# Substitutions in an antibody Fv designed against BolA-like protein 3

The target, BolA-like protein 3 from Ascaridoidea (possibly a single domain): MLRLRLPRLLTANAHRALCSARSQTEGEKRITKLLQKRFPNATTIDVMDVSSGCGSMYQIVVECDDFKGLPKVRQHRMVTDTLKEEIASMHGVVVETSTPK

The starting Fv: VH: EVQLLESGGGLVQPGGSLRLSCAASGFDIDDYDTSWVRQAPGKGLEWVSSITGSDGSTYYADSVKGRFTISRDNSKNTLYLQMNSLRAEDTAVYYCAREGDGDKWVLFEMAVWGQGTTVTVSS VL: QAVLTQPASLSASPGASASLTCTLRSGINVGEYNIYWYQQKPGSPPQYLLRYFSDLYKQQGSGVPSRFSGSKDASANAGILLISGLQSEDEADYYCMIARGFVFVFGGGTKLTVL

Modelled complex:
Amino acid sequence: MLRLRLPRLLTANAHRALCSARSQTEGEKRITKLLQKRFPNATTIDVMDVSSGCGSMYQIVVECDDFKGLPKVRQHRMVTDTLKEEIASMHGVVVETSTPK
Amino acid sequence: EVQLLESGGGLVQPGGSLRLSCAASGFDIDDYDTSWVRQAPGKGLEWVSSITGSDGSTYYADSVKGRFTISRDNSKNTLYLQMNSLRAEDTAVYYCAREGDGDKWVLFEMAVWGQGTTVTVSS
Amino acid sequence: QAVLTQPASLSASPGASASLTCTLRSGINVGEYNIYWYQQKPGSPPQYLLRYFSDLYKQQGSGVPSRFSGSKDASANAGILLISGLQSEDEADYYCMIARGFVFVFGGGTKLTVL
Repeated sequence: MLRLRLPRLLTANAHRALCSARSQTEGEKRITKLLQKRFPNATTIDVMDVSSGCGSMYQIVVECDDFKGLPKVRQHRMVTDTLKEEIASMHGVVVETSTPK
Repeated sequence: EVQLLESGGGLVQPGGSLRLSCAASGFDIDDYDTSWVRQAPGKGLEWVSSITGSDGSTYYADSVKGRFTISRDNSKNTLYLQMNSLRAEDTAVYYCAREGDGDKWVLFEMAVWGQGTTVTVSS
Repeated sequence: QAVLTQPASLSASPGASASLTCTLRSGINVGEYNIYWYQQKPGSPPQYLLRYFSDLYKQQGSGVPSRFSGSKDASANAGILLISGLQSEDEADYYCMIARGFVFVFGGGTKLTVL
């Protein structure tokens, strides 16, 4: 598994996912794939197991144009509905959603 | 203002049925997970059932599975609990609650509660 | 055996601090759970106070004074609600809760008396 951190300058017109090269857990990989399928145009999908690899607590960040014009609660619902089966085995989840600039 | 108002409690015999209602105002009930929590006289809180926001998935405590049904009517912005095969141990104040704060993140906290409605199951 | 155990009662003086414990059953690790706390005054519904997973992942409920805080004692396998600067209106029942997916479990509650 390749771990890489790349410092980059953002261009004015780039919708660029923040990229952090690091080892991912199997739970992080599975959740990321599910979100990539649901949000194919997302500019950011970041999934972190914040329970030290136990799979019990995740922080999830999704940045996507699909959220434009929606209240936060509905943006969060789109994410948590996608992950309903995964959330059933978690003890908590933090979801942050935004639209690209 | 966000509010929840329960109704439909009363006295019922063992084996009977009762339907509780929870009228929501100040938010759309299909945007949030909502729950029923009960409290027997002089006792603590017990989670009973939940229904998820947009997809309407339902979850039940083992003590009520097969007897109770949670549902909602989005056009009336109202949560329901159909209680069948009632037992004396179902005697409690029943609260409805809204899960999550609707803000930056989604967690399972029960942040908004109704006033409760009393169910008494006795001969 | 209860999933969450709270002492039935606790007393403390005005101005002092109260430390309310919520002990998880053996085999259930407190480090893996958000611990949610609720206050209930006589004749009223419960009110959400706060949740605590870690210092980086915690939340104060809306309008809840900063003198209410959460922590964990890993050696005791317990969540802790700390109430500092106790006031007479803090006299209430306090419940902890955990979530495992879409299933929830409450503790039995602690009656706090402010004397």

Every structure and outcome here reflects how a model saw the interface, and none was measured. Binder residues carry H: or L: for the heavy or light chain, target residues have no prefix, and numbering is sequential along each chain.

In the starting model, CDR-H1 and CDR-H2 set acidic residues against helical Arg74, Arg77 and Lys84. CDR-H3 reached both that helical surface and the strand from Gly92 to Glu96. The light chain covered the loop at Met90 and His91 and a patch around Val50 and Met57. Each trial was made from, and compared with, the best design so far, called the template.

## Trial 1: H:W105Y + L:I28L + L:F102Y

Together, H:W105Y + L:I28L + L:F102Y increased predicted affinity. In CDR-H3, H:Trp105 had rested on Val94, whereas the smaller tyrosine lay against His76, Thr80, Val93 and Val95 and formed a main-chain hydrogen bond with Val95. Nearby, H:Leu107 gained contact with Ile87. In CDR-L3, L:Tyr102 kept Ile87 and Ala88 but left Lys84, and neither residue at L:28 contacted the target steadily. A better-seated CDR-H3 was a plausible cause, although no substitution was isolated. All three were carried forward.

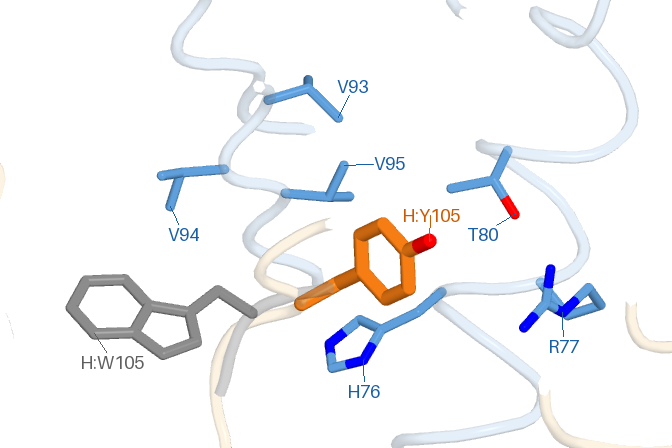
H:W105Y is shown with His76, Thr80 and Val93 to Val95, with the old side chain gray, the new one orange and target residues blue. Throughout, dashed lines are the polar contacts of just the one model drawn; the text goes by what most predictions agree on, which may be fewer bonds.

## Trial 2: L:G101N

With L:G101N, modelled binding worsened. The CDR-L3 glycine had bonded backbone to backbone with Met90. Asparagine lost that bond and leaned on Ala88, which L:Tyr102 no longer touched. Glycine allows close approaches and unusual backbone angles, so this position may have had little tolerance for a side chain. Glycine stayed.

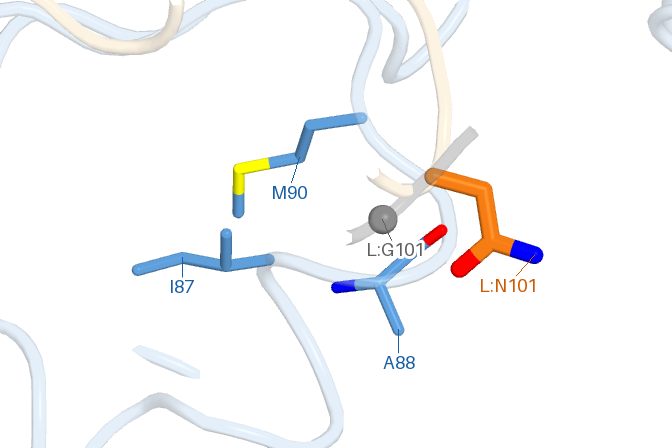
L:G101N is shown with Ile87, Ala88 and Met90.

## Trial 3: L:Y33D + L:N34D + L:F53L

Calculations indicated that L:Y33D + L:N34D + L:F53L was neutral toward complex formation. In CDR-L1, L:Asp33 replaced ring packing on His91 with a hydrogen bond, and L:Asp34 met Met57 as asparagine had. In CDR-L2, L:Leu53 kept Val50 and Met57 but lost Ser51. L:Arg100 also gained a bond to His91, so polar contacts may have offset the lost packing. The template was unchanged.

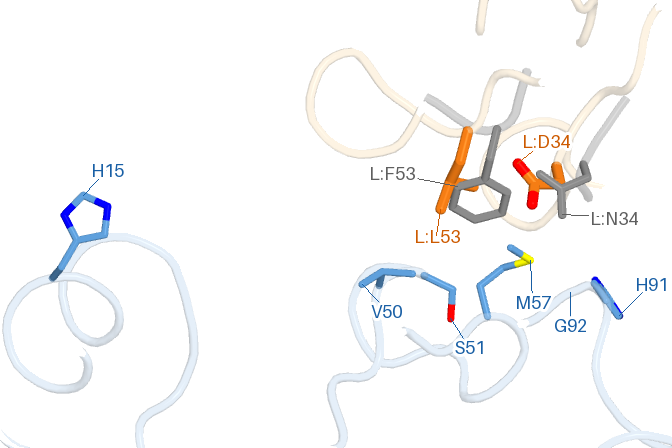
L:F53L + L:N34D is shown with Val50, Ser51, Met57 and His91.

## Trial 4: H:D33L

The computed effect of H:D33L was neutral. Leucine removed a CDR-H1 salt bridge to Arg77 and only grazed that residue, while packing of H:Ser54 on Arg77 and H:Tyr105 on Val93 lapsed. The bridge appeared dispensable, perhaps because H:Glu99 also paired with Arg77. The template kept aspartate.

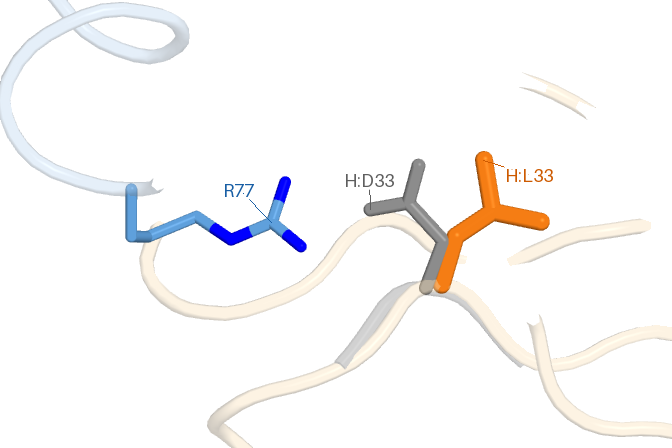
H:D33L is shown beside Arg77.

## Trial 5: H:D33P + H:Y105W

H:D33P + H:Y105W was expected to leave binding essentially untouched. Proline gave up the Arg77 salt bridge. Tryptophan still covered His76, Thr80 and Val95 but lacked the tyrosine's Val93 contact and main-chain bond to Val95. H:Glu99 lost its Arg77 bridge and H:Asp103 its bond to His76. In possible compensation, hydrogen bonds formed from H:Ser54 to Asp81 and L:Tyr102 to Lys84, and H:Asp55 no longer sat near the like-charged Asp81. Neither substitution was kept.

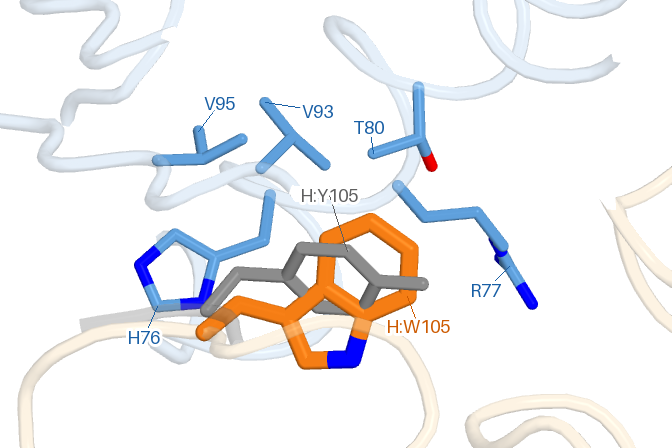
H:Y105W is shown with His76, Thr80, Val93 and Val95.

## Trial 6: H:Y105W + L:E32D + L:Y102F

When H:Y105W + L:E32D + L:Y102F was introduced, predicted binding declined. Tryptophan now touched His76, Val94 and Val95 but missed Thr80 and Val93. The main-chain bonds from H:105 to Val95 and H:Leu107 to Val93 both disappeared, as did the H:Glu99 salt bridge. L:Asp32 preserved the backbone bonds to Ser56 and His91, and L:Phe102 regained Lys84. Since tryptophan had been tolerated in trial 5, the fuller loss of strand pairing may have mattered, though the light-chain substitutions could not be excluded. The template stood.

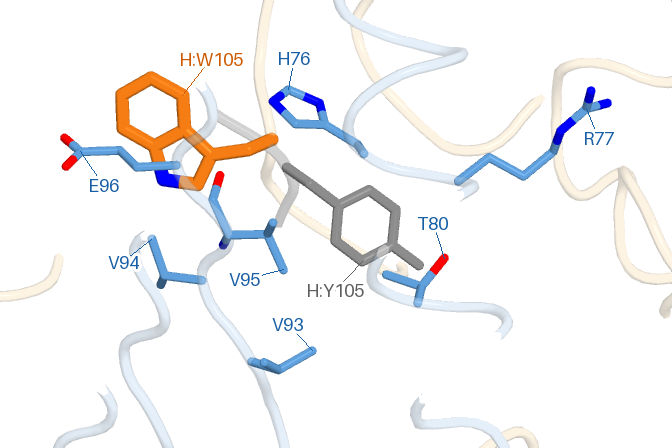
H:Y105W is shown with His76, Thr80 and Val93 to Glu96.

## Trial 7: L:Y57T

L:Y57T did not appreciably alter predicted affinity. The CDR-L2 tyrosine had lain on Val50 and Gln59, while the shorter threonine only brushed Val50 and Met57. The ring's packing seemed to add little in this template, which was retained.

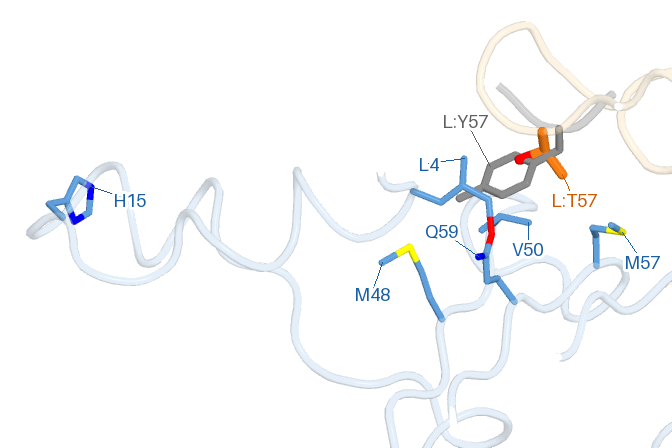
L:Y57T is shown with Val50, Met57 and Gln59.

## Trial 8: L:E32L

With L:E32L, modelled binding held. Glutamate had engaged Ser56 and His91 through backbone hydrogen bonds. Leucine kept the bond to His91 and exchanged the other for packing against Cys54 and Ser56, suggesting that this CDR-L1 position needed no negative charge. It was not adopted.

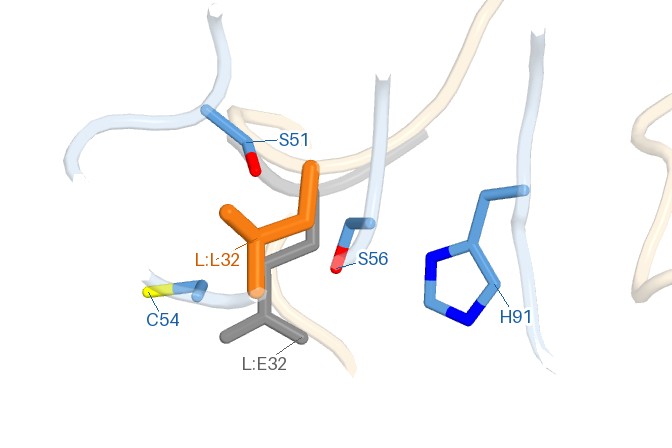
L:E32L is shown with Cys54, Ser56 and His91.

## Trial 9: L:E32K + L:G101F

Calculations indicated that L:E32K + L:G101F strongly disfavored complex formation. Lysine touched Cys54 and kept the backbone bond to Ser56 but lost the one to His91. Phenylalanine retained the Met90 bond and added packing on Ser89, Met90 and His91, so the contacts hardly explained so large a decline. Strain from replacing glycine would agree with trial 2, but the charge reversal at L:32 could also have contributed. Both were dropped.

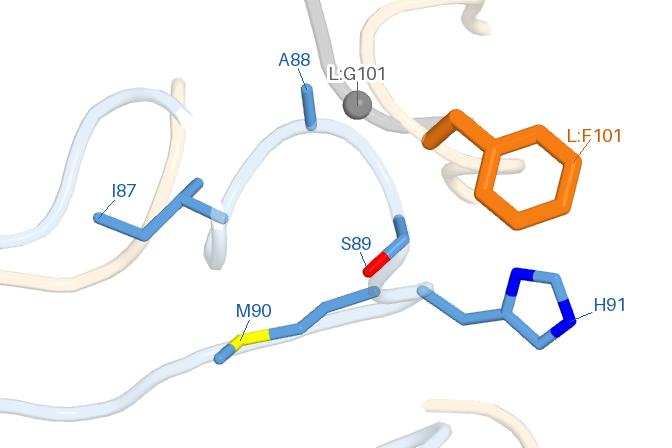
L:G101F is shown with Ile87 to His91.

## Trial 10: H:D33K + H:S54H

The computed effect of H:D33K + H:S54H was neutral. Lysine abolished the salt bridge and scarcely reached Arg77. In CDR-H2, serine had touched Arg77 and hydrogen-bonded to Asp81, whereas histidine simply rested on Asp81. Even a positive charge at H:33 was thus tolerated in this pairing. The template remained as it was.

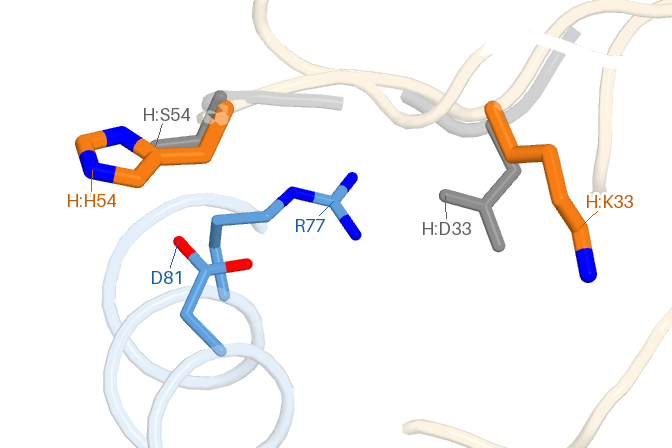
H:D33K + H:S54H is shown with Arg77 and Asp81.

## Trial 11: L:R51Y

L:R51Y was expected to improve binding, and it entered the template. Both arginine and tyrosine at this framework position made only glancing contact with Met57 and Val94, and H:Tyr105 lost its packing on Val93, so the contacts did not explain the gain. A neutral ring may have suited those nonpolar neighbors better than a charged group that is costly to shield from water.

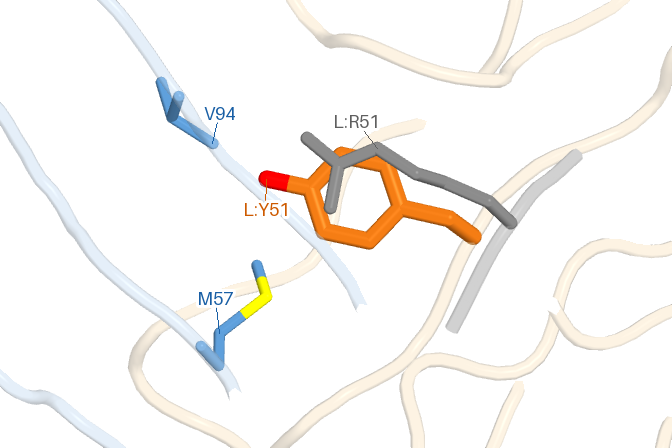
L:R51Y is shown with Met57 and Val94.

## Trial 12: H:D55E + L:Y51R + L:A99S

When H:D55E + L:Y51R + L:A99S was introduced, predicted binding declined. H:Glu55 kept the Lys84 salt bridge and added packing there, while remaining near the acidic Asp81. L:Ser99 bonded to the backbone of His91, a residue alanine had only skimmed, and L:Arg51 grazed Val94 alone. Given trial 11, the return of arginine was the likeliest cause. None was carried forward.

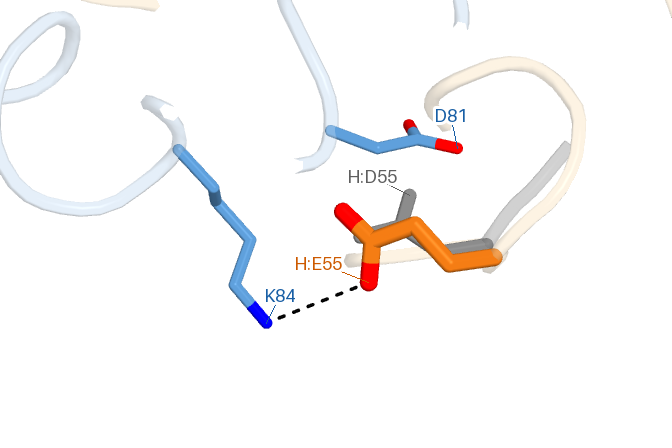
H:D55E is shown with Asp81 and Lys84.

## Trial 13: H:Y59W + H:F108Y

H:Y59W + H:F108Y left predicted affinity about the same. Tryptophan lost a faint CDR-H2 contact with Lys84. In CDR-H3, phenylalanine had sat against Ile87, His91 and Gly92, yet the more polar tyrosine made no lasting contact. H:Asp28 gained a salt bridge to Arg74, but whether that made up for the lost packing was unclear. The template stood.

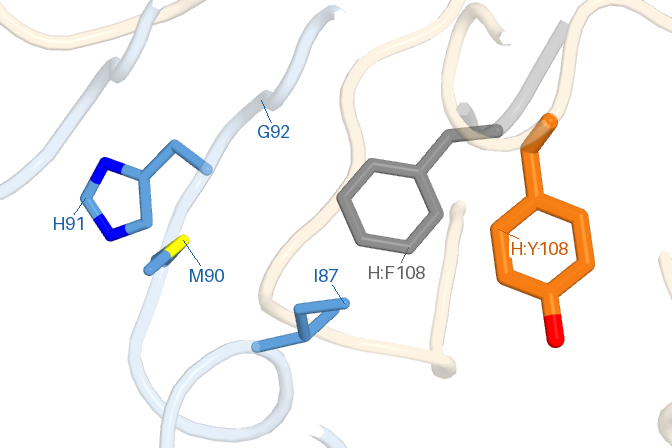
H:F108Y is shown with Ile87, Met90, His91 and Gly92.

## Trial 14: H:G53L + H:S57E

With H:G53L + H:S57E, modelled binding held. Leucine reached Thr80 and Lys84, where glycine had only skirted Arg77 and Asp81. Glutamate replaced serine's hydrogen bond to Lys84 with packing and a salt bridge. Backbone bonds formed to Arg77 and Asp81, and H:Asp55 moved clear of Asp81, but H:Arg72 came near the like-charged Arg77. Added CDR-H2 contact brought no net benefit, and the pair was not kept.

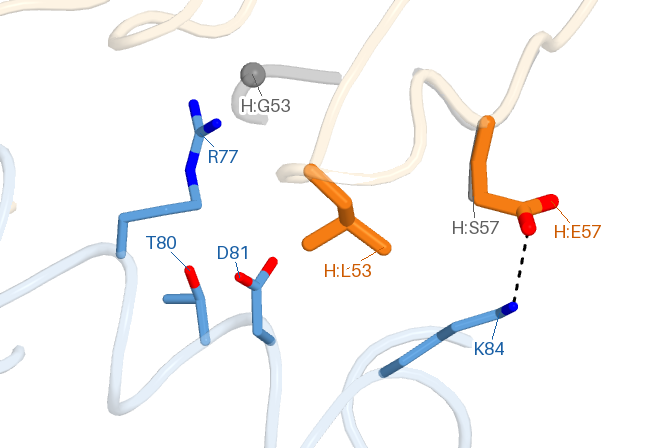
H:G53L + H:S57E is shown with Arg77, Thr80, Asp81 and Lys84.

## Trial 15: H:Y105I + L:Y33F

Calculations indicated that H:Y105I + L:Y33F was neutral toward complex formation. Isoleucine lost Thr80 but kept His76, Val95 and the main-chain bond. Phenylalanine lay on His91 as tyrosine had, and H:Asp28 gained the Arg74 bridge. Neither tyrosine hydroxyl seemed essential, although both tyrosines stayed in the template.

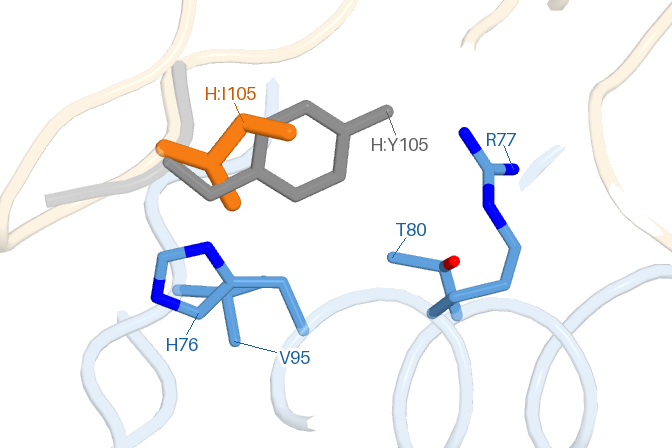
H:Y105I is shown with His76, Thr80 and Val95.

## Trial 16: H:L107D + L:Y33N

The computed effect of H:L107D + L:Y33N was strongly unfavorable. Leucine had nestled against Thr80, Ile87 and Val93 and paired with the Val93 backbone, but aspartate retained only a marginal Val93 contact. L:Asn33 still touched His91 and added a hydrogen bond, while L:Glu32 lost its own bond there. Because L:33 had tolerated other replacements, a charge in the largely nonpolar patch around H:107 was the more probable cause. Both were discarded.

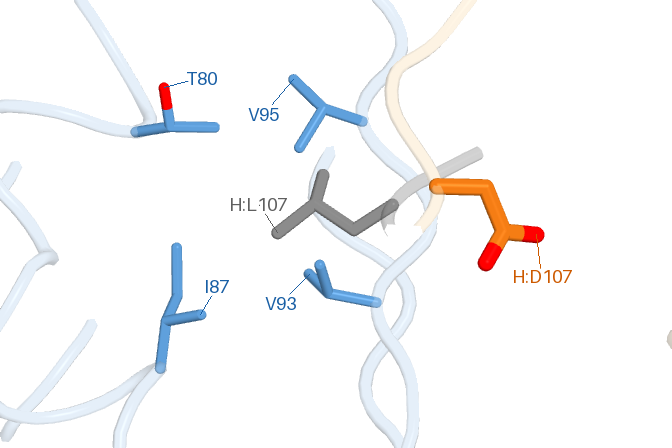
H:L107D is shown with Thr80, Ile87, Val93 and Val95.

## Trial 17: H:T52V + H:E99P

H:T52V + H:E99P was expected to improve binding, and both were carried forward. Valine lightly touched Lys84 where threonine had made no stable contact, and proline gave up glutamate's salt bridge to Arg77. Elsewhere, H:Asp28 paired with Arg74, backbone bonds joined H:Asp30 to Arg77 and H:Ser54 to Asp81, and H:Asp55 drew away from Asp81, although H:Tyr105 lost its packing on Val95. Proline may have stiffened the base of CDR-H3, or valine may have reseated CDR-H2, but their effects were not separated.

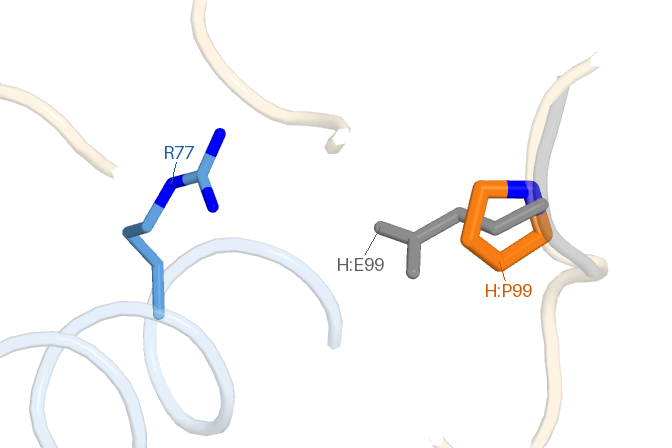
H:E99P is shown beside Arg77.

## Trial 18: H:G53T + H:Y105E + L:R100Y

When H:G53T + H:Y105E + L:R100Y was introduced, predicted binding declined. H:Glu105 kept His76 and the Val95 bond, left Thr80 and formed a salt bridge with Arg77. Meanwhile H:Asp30 and H:Asp33 lost their links to Arg77, and H:Ser54 lost its backbone bond to Asp81. H:Thr53 only grazed Arg77, and L:Tyr100 added Ser89 to the His91 contact. The new acid may have disturbed the network around Arg77, although it was not tested alone. None was kept.

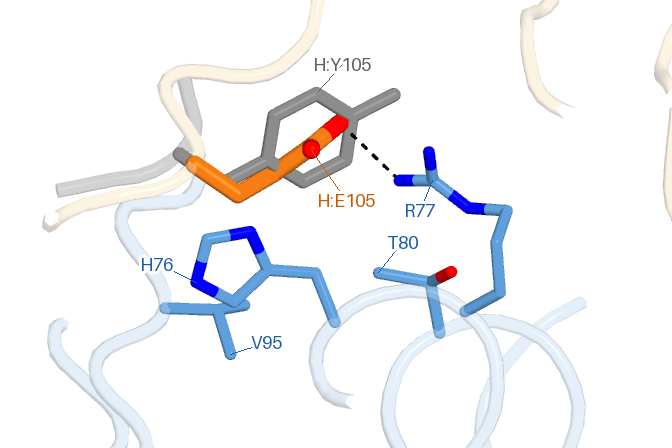
H:Y105E is shown with His76, Arg77, Thr80 and Val95.

## The final design

The best design was the template from trial 17, carrying H:T52V + H:E99P + H:W105Y + L:I28L + L:R51Y + L:F102Y. Its predicted binding was far better than that of the start, and its interface was modelled with confidence.

The final Fv: VH: EVQLLESGGGLVQPGGSLRLSCAASGFDIDDYDTSWVRQAPGKGLEWVSSIVGSDGSTYYADSVKGRFTISRDNSKNTLYLQMNSLRAEDTAVYYCARPGDGDKYVLFEMAVWGQGTTVTVSS VL: QAVLTQPASLSASPGASASLTCTLRSGLNVGEYNIYWYQQKPGSPPQYLLYYFSDLYKQQGSGVPSRFSGSKDASANAGILLISGLQSEDEADYYCMIARGYVFVFGGGTKLTVL

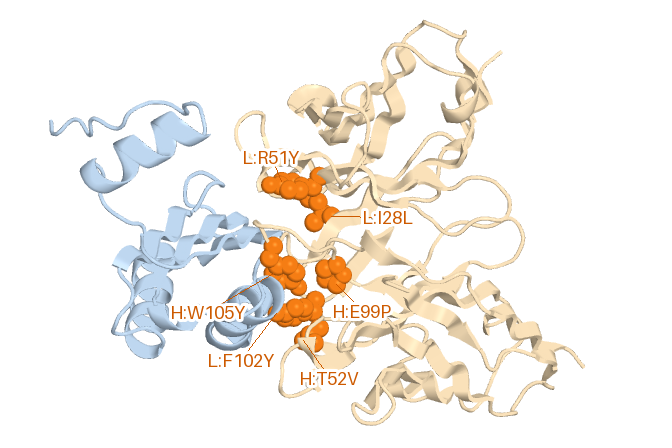
The final complex is shown with the target pale blue, the binder pale orange and side chains that differ from the start as orange spheres.

## What the predictions favored

The predictions favored a CDR-H3 that paired with the target's strand at Val93 and Val95 while covering His76, Thr80 and Ile87 with uncharged side chains. Leucine suited H:107, and tyrosine suited H:105, where isoleucine was also tolerated. In the light chain, single substitutions supported glycine at L:101, against Met90, and tyrosine over arginine at L:51, near Val94. H:Val52 and H:Pro99 were favored as a pair.

Acidic residues faced Arg74, Arg77 and Lys84, but individual salt bridges were poor guides to predicted binding, and H:33 accepted very different side chains. L:Phe53 and L:Tyr57 could also be made smaller. The changes to avoid were a side chain at L:101, arginine at L:51 and, on the evidence of combined substitutions only, an acid at H:105 or especially H:107.